# A helical minibinder against dihydroneopterin aldolase

The starting design is an 89-residue minibinder that lays helices 3 and 4 against dihydroneopterin aldolase from Candidatus Trichorickettsia mobilis.

Target sequence: MSDQINLPKLKITDLRLWVHLGCSAEERSNPQAVSISAHFVFPVAPKGAYTDLISDSICYRRAVELIKEAVEGKEFNLIEHLAVRVYDALFSYINEVGYNNLKIKVVATKISPPIPGLYGGVSFSYSGKQH

Starting binder sequence: SAEERVKEELKKLEKEAQNSEALKEYIKNGNLGGLYGLKYKMQRRLDQFIDEKLGDILSPEELRALFDQGVVEIDQYFDDIWEEVEKNQ

Backbone model:
Amino acid sequence: MSDQINLPKLKITDLRLWVHLGCSAEERSNPQAVSISAHFVFPVAPKGAYTDLISDSICYRRAVELIKEAVEGKEFNLIEHLAVRVYDALFSYINEVGYNNLKIKVVATKISPPIPGLYGGVSFSYSGKQH
Amino acid sequence: SAEERVKEELKKLEKEAQNSEALKEYIKNGNLGGLYGLKYKMQRRLDQFIDEKLGDILSPEELRALFDQGVVEIDQYFDDIWEEVEKNQ
Repeated sequence: MSDQINLPKLKITDLRLWVHLGCSAEERSNPQAVSISAHFVFPVAPKGAYTDLISDSICYRRAVELIKEAVEGKEFNLIEHLAVRVYDALFSYINEVGYNNLKIKVVATKISPPIPGLYGGVSFSYSGKQH
Repeated sequence: SAEERVKEELKKLEKEAQNSEALKEYIKNGNLGGLYGLKYKMQRRLDQFIDEKLGDILSPEELRALFDQGVVEIDQYFDDIWEEVEKNQ
């Protein structure tokens, strides 16, 4: 088990967006339902967990806005690329606000993939570049 | 009930699709990409119906469950259409 299994997390769960996604023009031409989840894993609980001050944690409202902005007006071929674009937006935000030690995980799900009989969706999970 | 209202809306959406010239064209030409485009449009219309008609009545969890149930039914409707296209080739 990862040492991170019991670390404090802030989760954005199942943000449903309508995204122009798919390799064929016909699939991509109409927005399809995508689920985005994002996890922010803290090495220690943010100060706000104890102070109850908004300024002592990250702003999940801003994070949701950034996720929406990352897909707005964009087209994507691959769910993998969508996940990376969302991750990059959140990573930049976390660094700008001084939470450089957070780990971010993004899960993007194509809810209705164009494969007959596949009703559970297709997901890609991304936590940053591997070294 | 909310489930009955969604089921009735799905029947309406499927009937409208069955009568559409775009669907007939995509079936005739075996255009799977076009069929999925119509499918996504139908799913979005279902989502709008649920939000507009049930959004003030049901919890977010209940609304999501209804949408998810409807997506599966819509997926099966379009999968059945595609299977018929393949049988006729």

Helix 3 reaches the target's W18, E27, Q32, S112 and P114. Helix 4 also meets W18, forms salt bridges with target D14 and R16, and runs along the target loop from S112 to Y119. All structures and effects on binding described here are computed, and the predictions may be mistaken.

Each candidate is built from and compared with the working design, the best so far.

## Around the target's W18 and S112

The first candidate is Y40R+Q43I+F67M. Binder Y40 lies against target E27 and Q32 and hydrogen-bonds to the S112 backbone, while Q43 bonds to S112 and F67 rests on W18. Predicted affinity is much lower, and the model cannot place the binder reliably. Losing aromatic packing and polar bonds together may be responsible, but the edits cannot be judged separately.

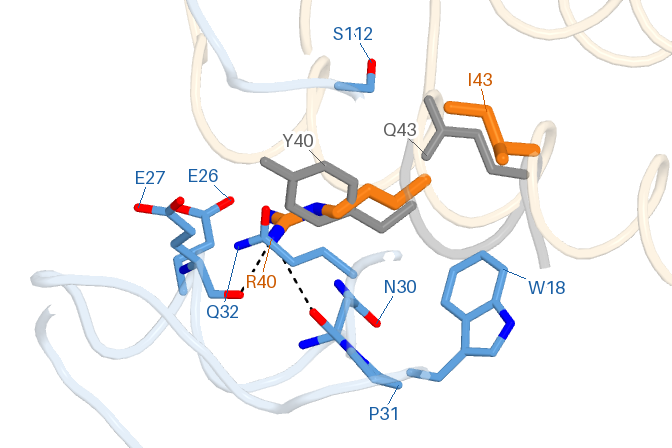
Y40R and Q43I near target W18, E27, Q32 and S112, with old side chains gray, new ones orange and target residues blue. Dashes in these pictures mark polar contacts in a single prediction; the discussion ignores those that don't recur across predictions.

D47E lengthens an aspartate that both hydrogen-bonds to and presses against target W18. The result is a far lower predicted affinity and an uncertain binding mode. Since the charge is unchanged, this position probably depends on the reach of the shorter side chain.

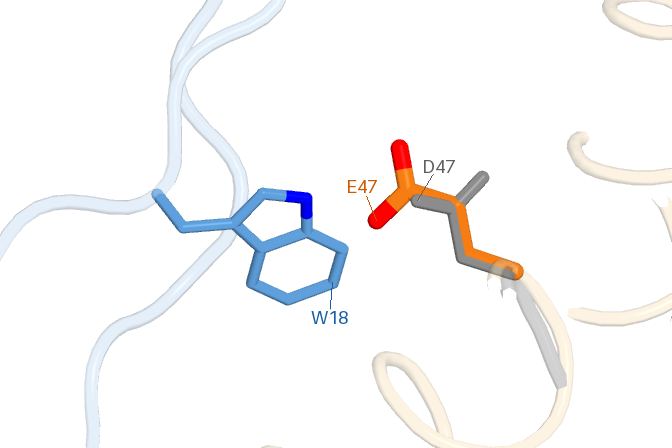
D47E beside target W18, overlaid on the earlier pose.

D47L+F67N+Q76W replaces the binder's D47 and F67, both on target W18, and Q76, which touches Y119. Predicted affinity drops steeply, leaving no dependable arrangement. Leucine cannot make the aspartate's hydrogen bond and asparagine lacks the ring, either of which could matter, as could the bulk of the new tryptophan.

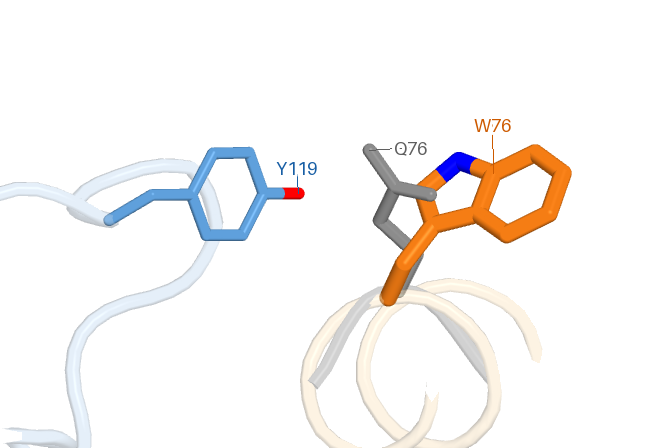
Q76W beside target Y119, overlaid on the earlier pose.

In K39L+W82F, the binder gives up a lysine bonded to target S112 and a tryptophan lying on P116. This candidate has much lower predicted affinity and no trustworthy docking. A lost hydrogen bond and a smaller ring over the proline are both plausible causes.

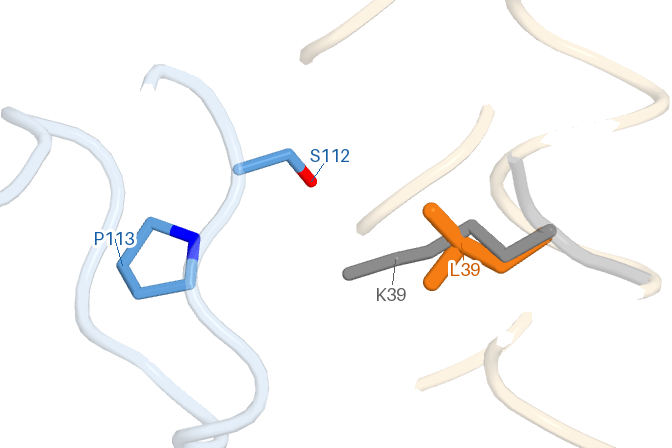
K39L near target S112 and P113, overlaid on the earlier pose.

G37D+D47A changes a glycine that just grazes target E26 and N30, along with the aspartate on W18. Predicted affinity is far lower, and the binder's position is unresolved. Alanine cannot bond to W18, and the new carboxylate may be repelled by target E26 and E27.

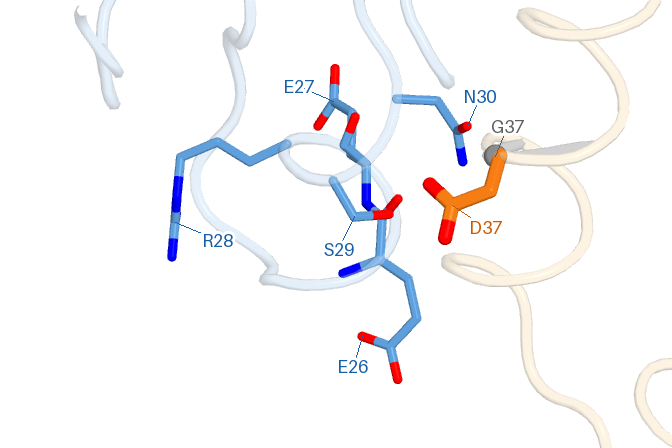
G37D near target E26, E27, S29 and N30, overlaid on the earlier pose.

Q43H puts a ring in place of the glutamine bonded to target S112. Predicted affinity is essentially unchanged. The histidine loses that bond but leans on W18, while binder F67 gains contact with target A33, so new packing may offset the loss. The starting design remains the working design.

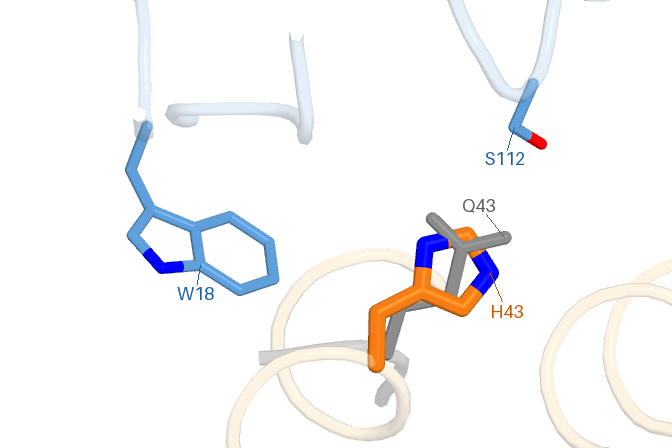
Q43H with target W18 and S112.

R44E reverses the charge of an arginine that lies against target W18. A large fall in predicted affinity follows, with no reliable placement. Glutamate probably covers the indole ring poorly, and it adds negative charge one helical turn from binder D47.

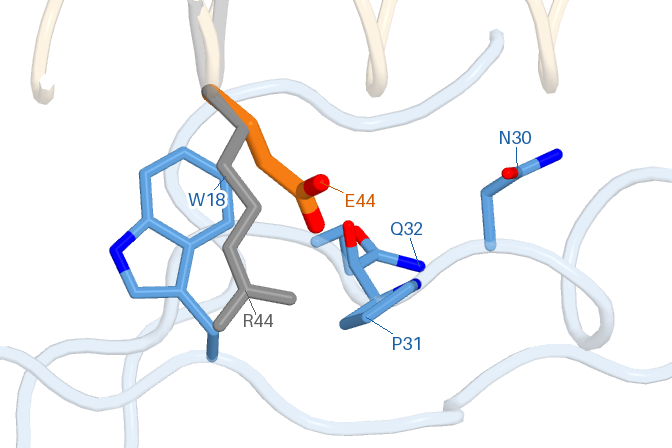
R44E near target W18, N30, P31 and Q32, overlaid on the earlier pose.

## The target's E26 to Q32 stretch

Y40L+K41T+Q76L alters the tyrosine spanning target E27, Q32 and S112, a lysine that brushes N30, and the glutamine on Y119. Predicted affinity is much lower, and the docking is uncertain. Leucine lacks tyrosine's ring and hydroxyl, a possible cause, though Y40 is not changed alone.

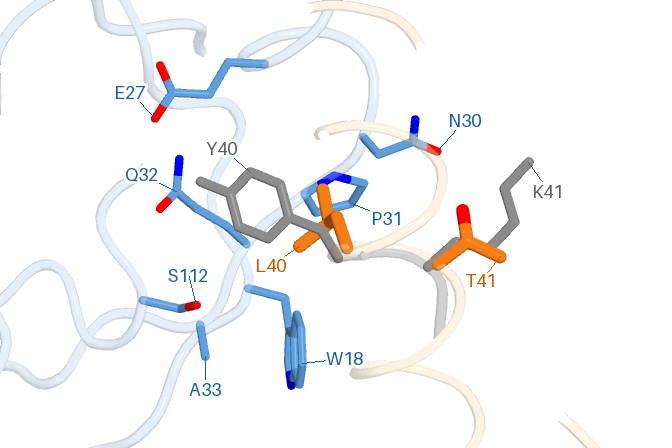
Y40L and K41T near target E27, N30, Q32 and S112, overlaid on the earlier pose.

Y36K+G37A+D68M replaces the tyrosine on target P114, the glycine near E26 and N30, and the aspartate paired with R16. Predicted affinity holds about level. Binder K36 touches target P114 and E27, A37 makes only glancing contact, and M68 rests on I111. Target R16 now pairs with binder D47, which may compensate for the missing salt bridge. Other hydrogen bonds come and go, and the edits are not kept.

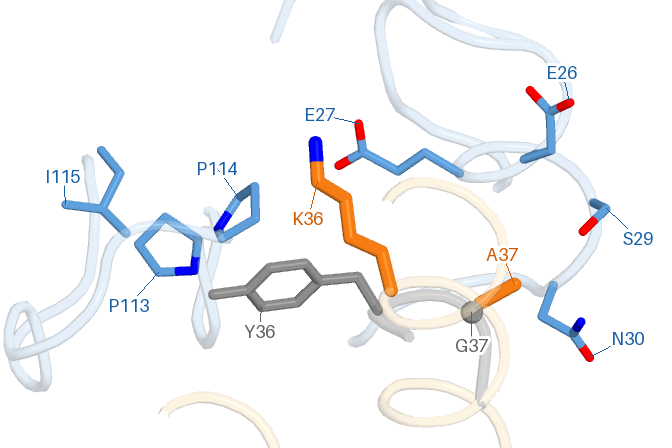
Y36K and G37A near target E26, E27, S29, N30 and P114.

G37S adds a small polar side chain where glycine scarcely reaches target E26 and N30. Predicted affinity is higher. The serine hydrogen-bonds to target S29 and N30, and its backbone also bonds to N30. Binder Y36 gains a bond to the target's P114 backbone, and F67 meets A33. A hydroxyl seems to suit this polar pocket, offering bonds that alanine's methyl cannot without adding aspartate's charge. This becomes the working design.

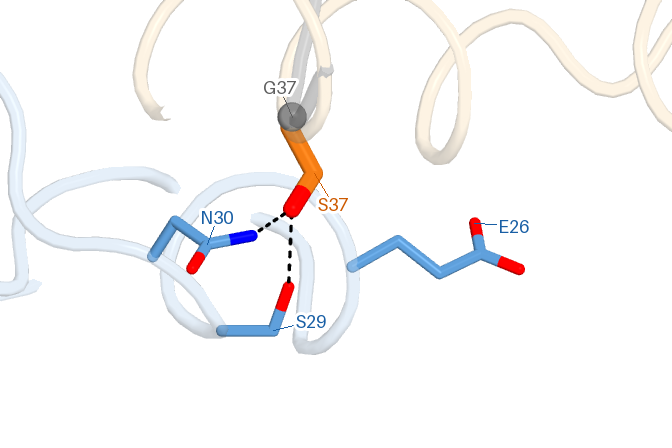
G37S with target E26, S29 and N30.

G33D places an acid at another binder glycine, this one at the fringe of target E26 and E27. There is no appreciable change in predicted affinity. The aspartate bonds to target S24 but sits near the like charge of E27, and these effects may cancel as neighbouring contacts shift. The edit is left behind.

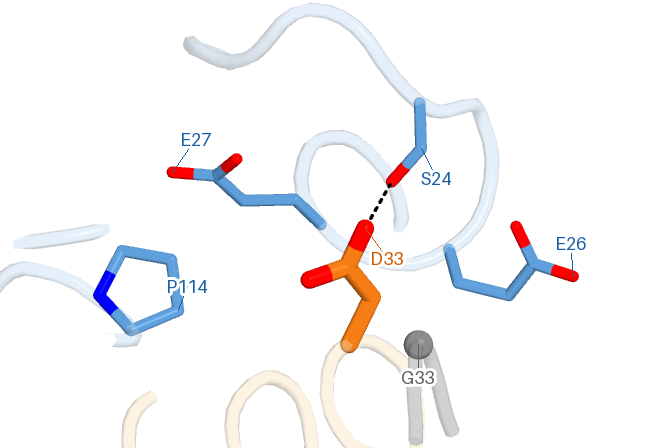
G33D near target S24, E26, E27 and P114.

## The target's S112 to Y119 loop

G33D+D75K combines that edit with a charge reversal at binder D75, which hydrogen-bonds to target S112. Predicted affinity is far lower, and no convincing complex emerges. As G33D alone is neutral, the cause appears to be D75K in this setting, though no contacts are available to explain it.

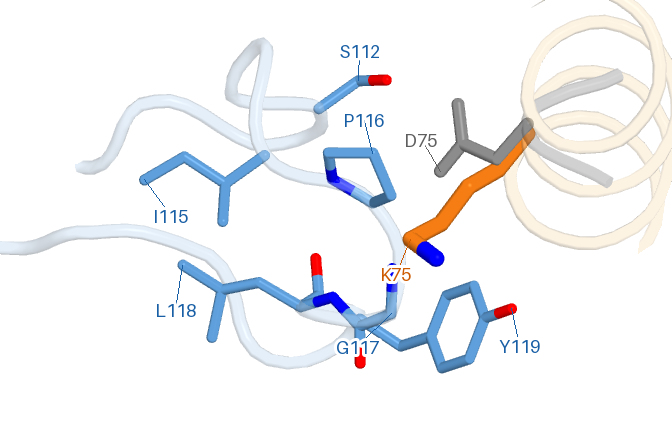
D75K beside target S112 and I115 to Y119, overlaid on the earlier pose.

E14L+A22E+D75K replaces the same S112-bonded aspartate, plus residues in binder helices 1 and 2 that make no lasting target contact. Here predicted affinity is higher. K75 hydrogen-bonds to the backbone of target P113, I115 and L118 and lies along Y119, while binder L14 and E22 stay off the interface. Binder S37, K41 and W82 gain packing, though Y36 loses its bond to target P114.

Lysine's amino group is well suited to a loop's carbonyl oxygens. However, D75K is never tested alone, and the contacts do not explain why its outcome differs so much with its companions. All three edits enter the working design.

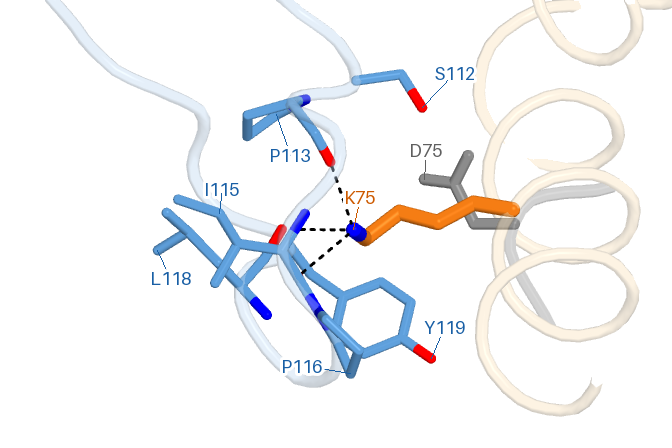
D75K with target P113, I115, L118 and Y119.

## The W18 patch and the binder's outer positions

R44Y exchanges the arginine, now touching target W18 and P31, for an aromatic residue. Predicted affinity stays about the same. Tyrosine keeps the W18 contact but not the one with P31. Set beside R44E, this suggests that covering the ring matters more than positive charge. The working design retains R44.

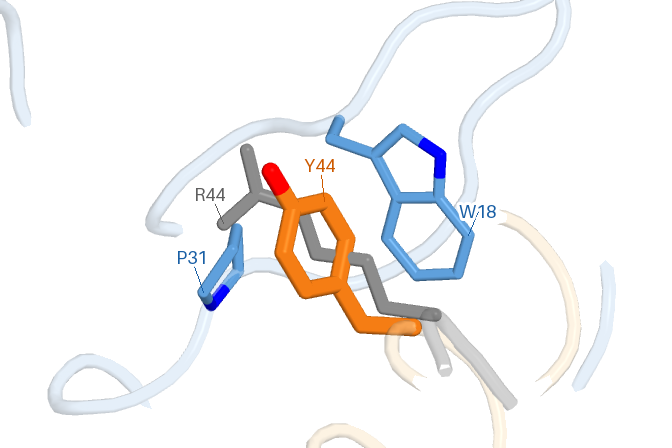
R44Y with target W18 and P31.

Q69E adds a charge at a helix 4 position with no persistent target contact. The edit leaves predicted affinity much as it was. The glutamate does not engage the target either, which probably explains the result, and it is not adopted.

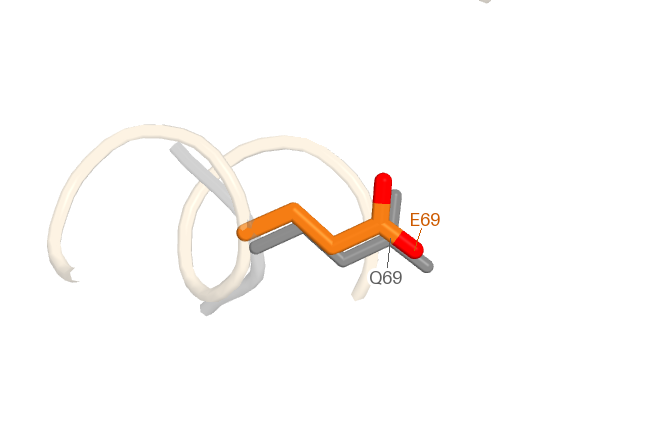
Q69E, with no target residue near enough to be drawn.

Y26K+Q43E changes a binder tyrosine in helix 2, clear of the interface, and the glutamine bonded to target S112. The pair gives higher predicted affinity. E43 keeps the S112 bond and also lies against W18, while K26 stays off the target. Binder K75 adds packing on target L118 and D79 bonds to the G117 backbone, though Y36 and W82 lose some packing.

Glutamate may help by reaching both S112 and W18, whereas histidine trades one for the other, but an indirect effect of Y26K cannot be excluded. Both edits are kept.

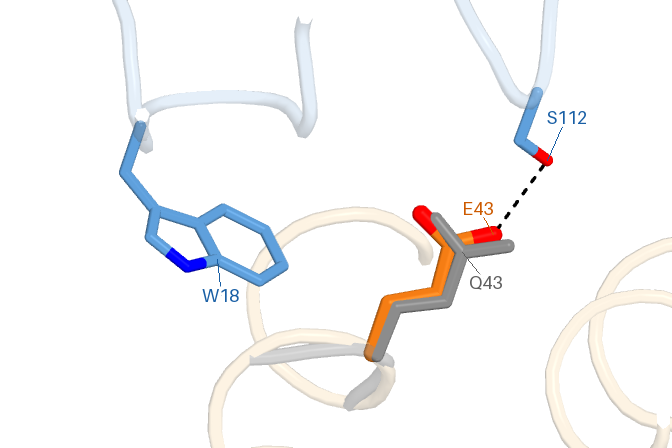
Q43E with target W18 and S112.

## What the target favors

The best design carries E14L+A22E+Y26K+G37S+Q43E+D75K. Its predicted affinity is much higher than that of the starting design, and its interface is modelled with confidence.

Final binder sequence: SAEERVKEELKKLLKEAQNSEELKEKIKNGNLGGLYSLKYKMERRLDQFIDEKLGDILSPEELRALFDQGVVEIKQYFDDIWEEVEKNQ

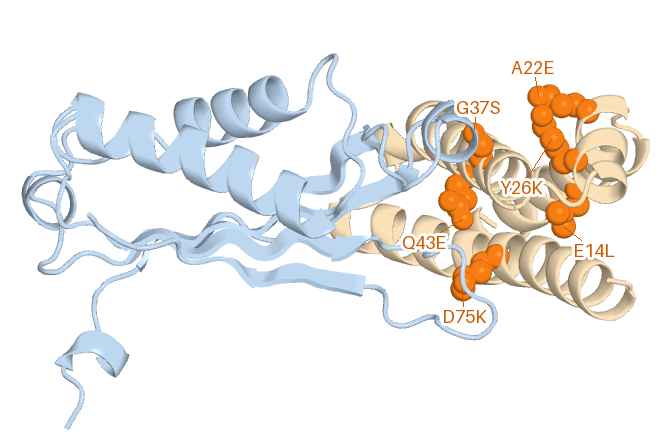
The final complex, with the target pale blue, the binder pale orange and side chains that differ from the start as orange spheres.

The predictions favor surrounding target W18 with a short aspartate at binder 47, a long or aromatic side chain at 44 and, less certainly, phenylalanine at 67. At binder 43, they favor a polar residue such as glutamate that reaches both W18 and S112. The clearest single gain is a small hydroxyl at binder 37, facing target S29 and N30.

Along the target's S112 to Y119 loop, the best model uses binder K39 and K75 to bond to the backbone and Y36 and W82 to cover prolines, although the benefit of K75 depends on context. Binder Y40 covers target E27 and Q32. Binder R64 and D68 pair with target D14 and R16, though D68 appears replaceable.

The predictions argue against lengthening binder D47 or placing glutamate at 44. Combinations that remove the binder's K39, Y40, D47, F67, Q76 or W82 also fare poorly, as does G33D+D75K, but the blame there cannot be assigned to any one edit.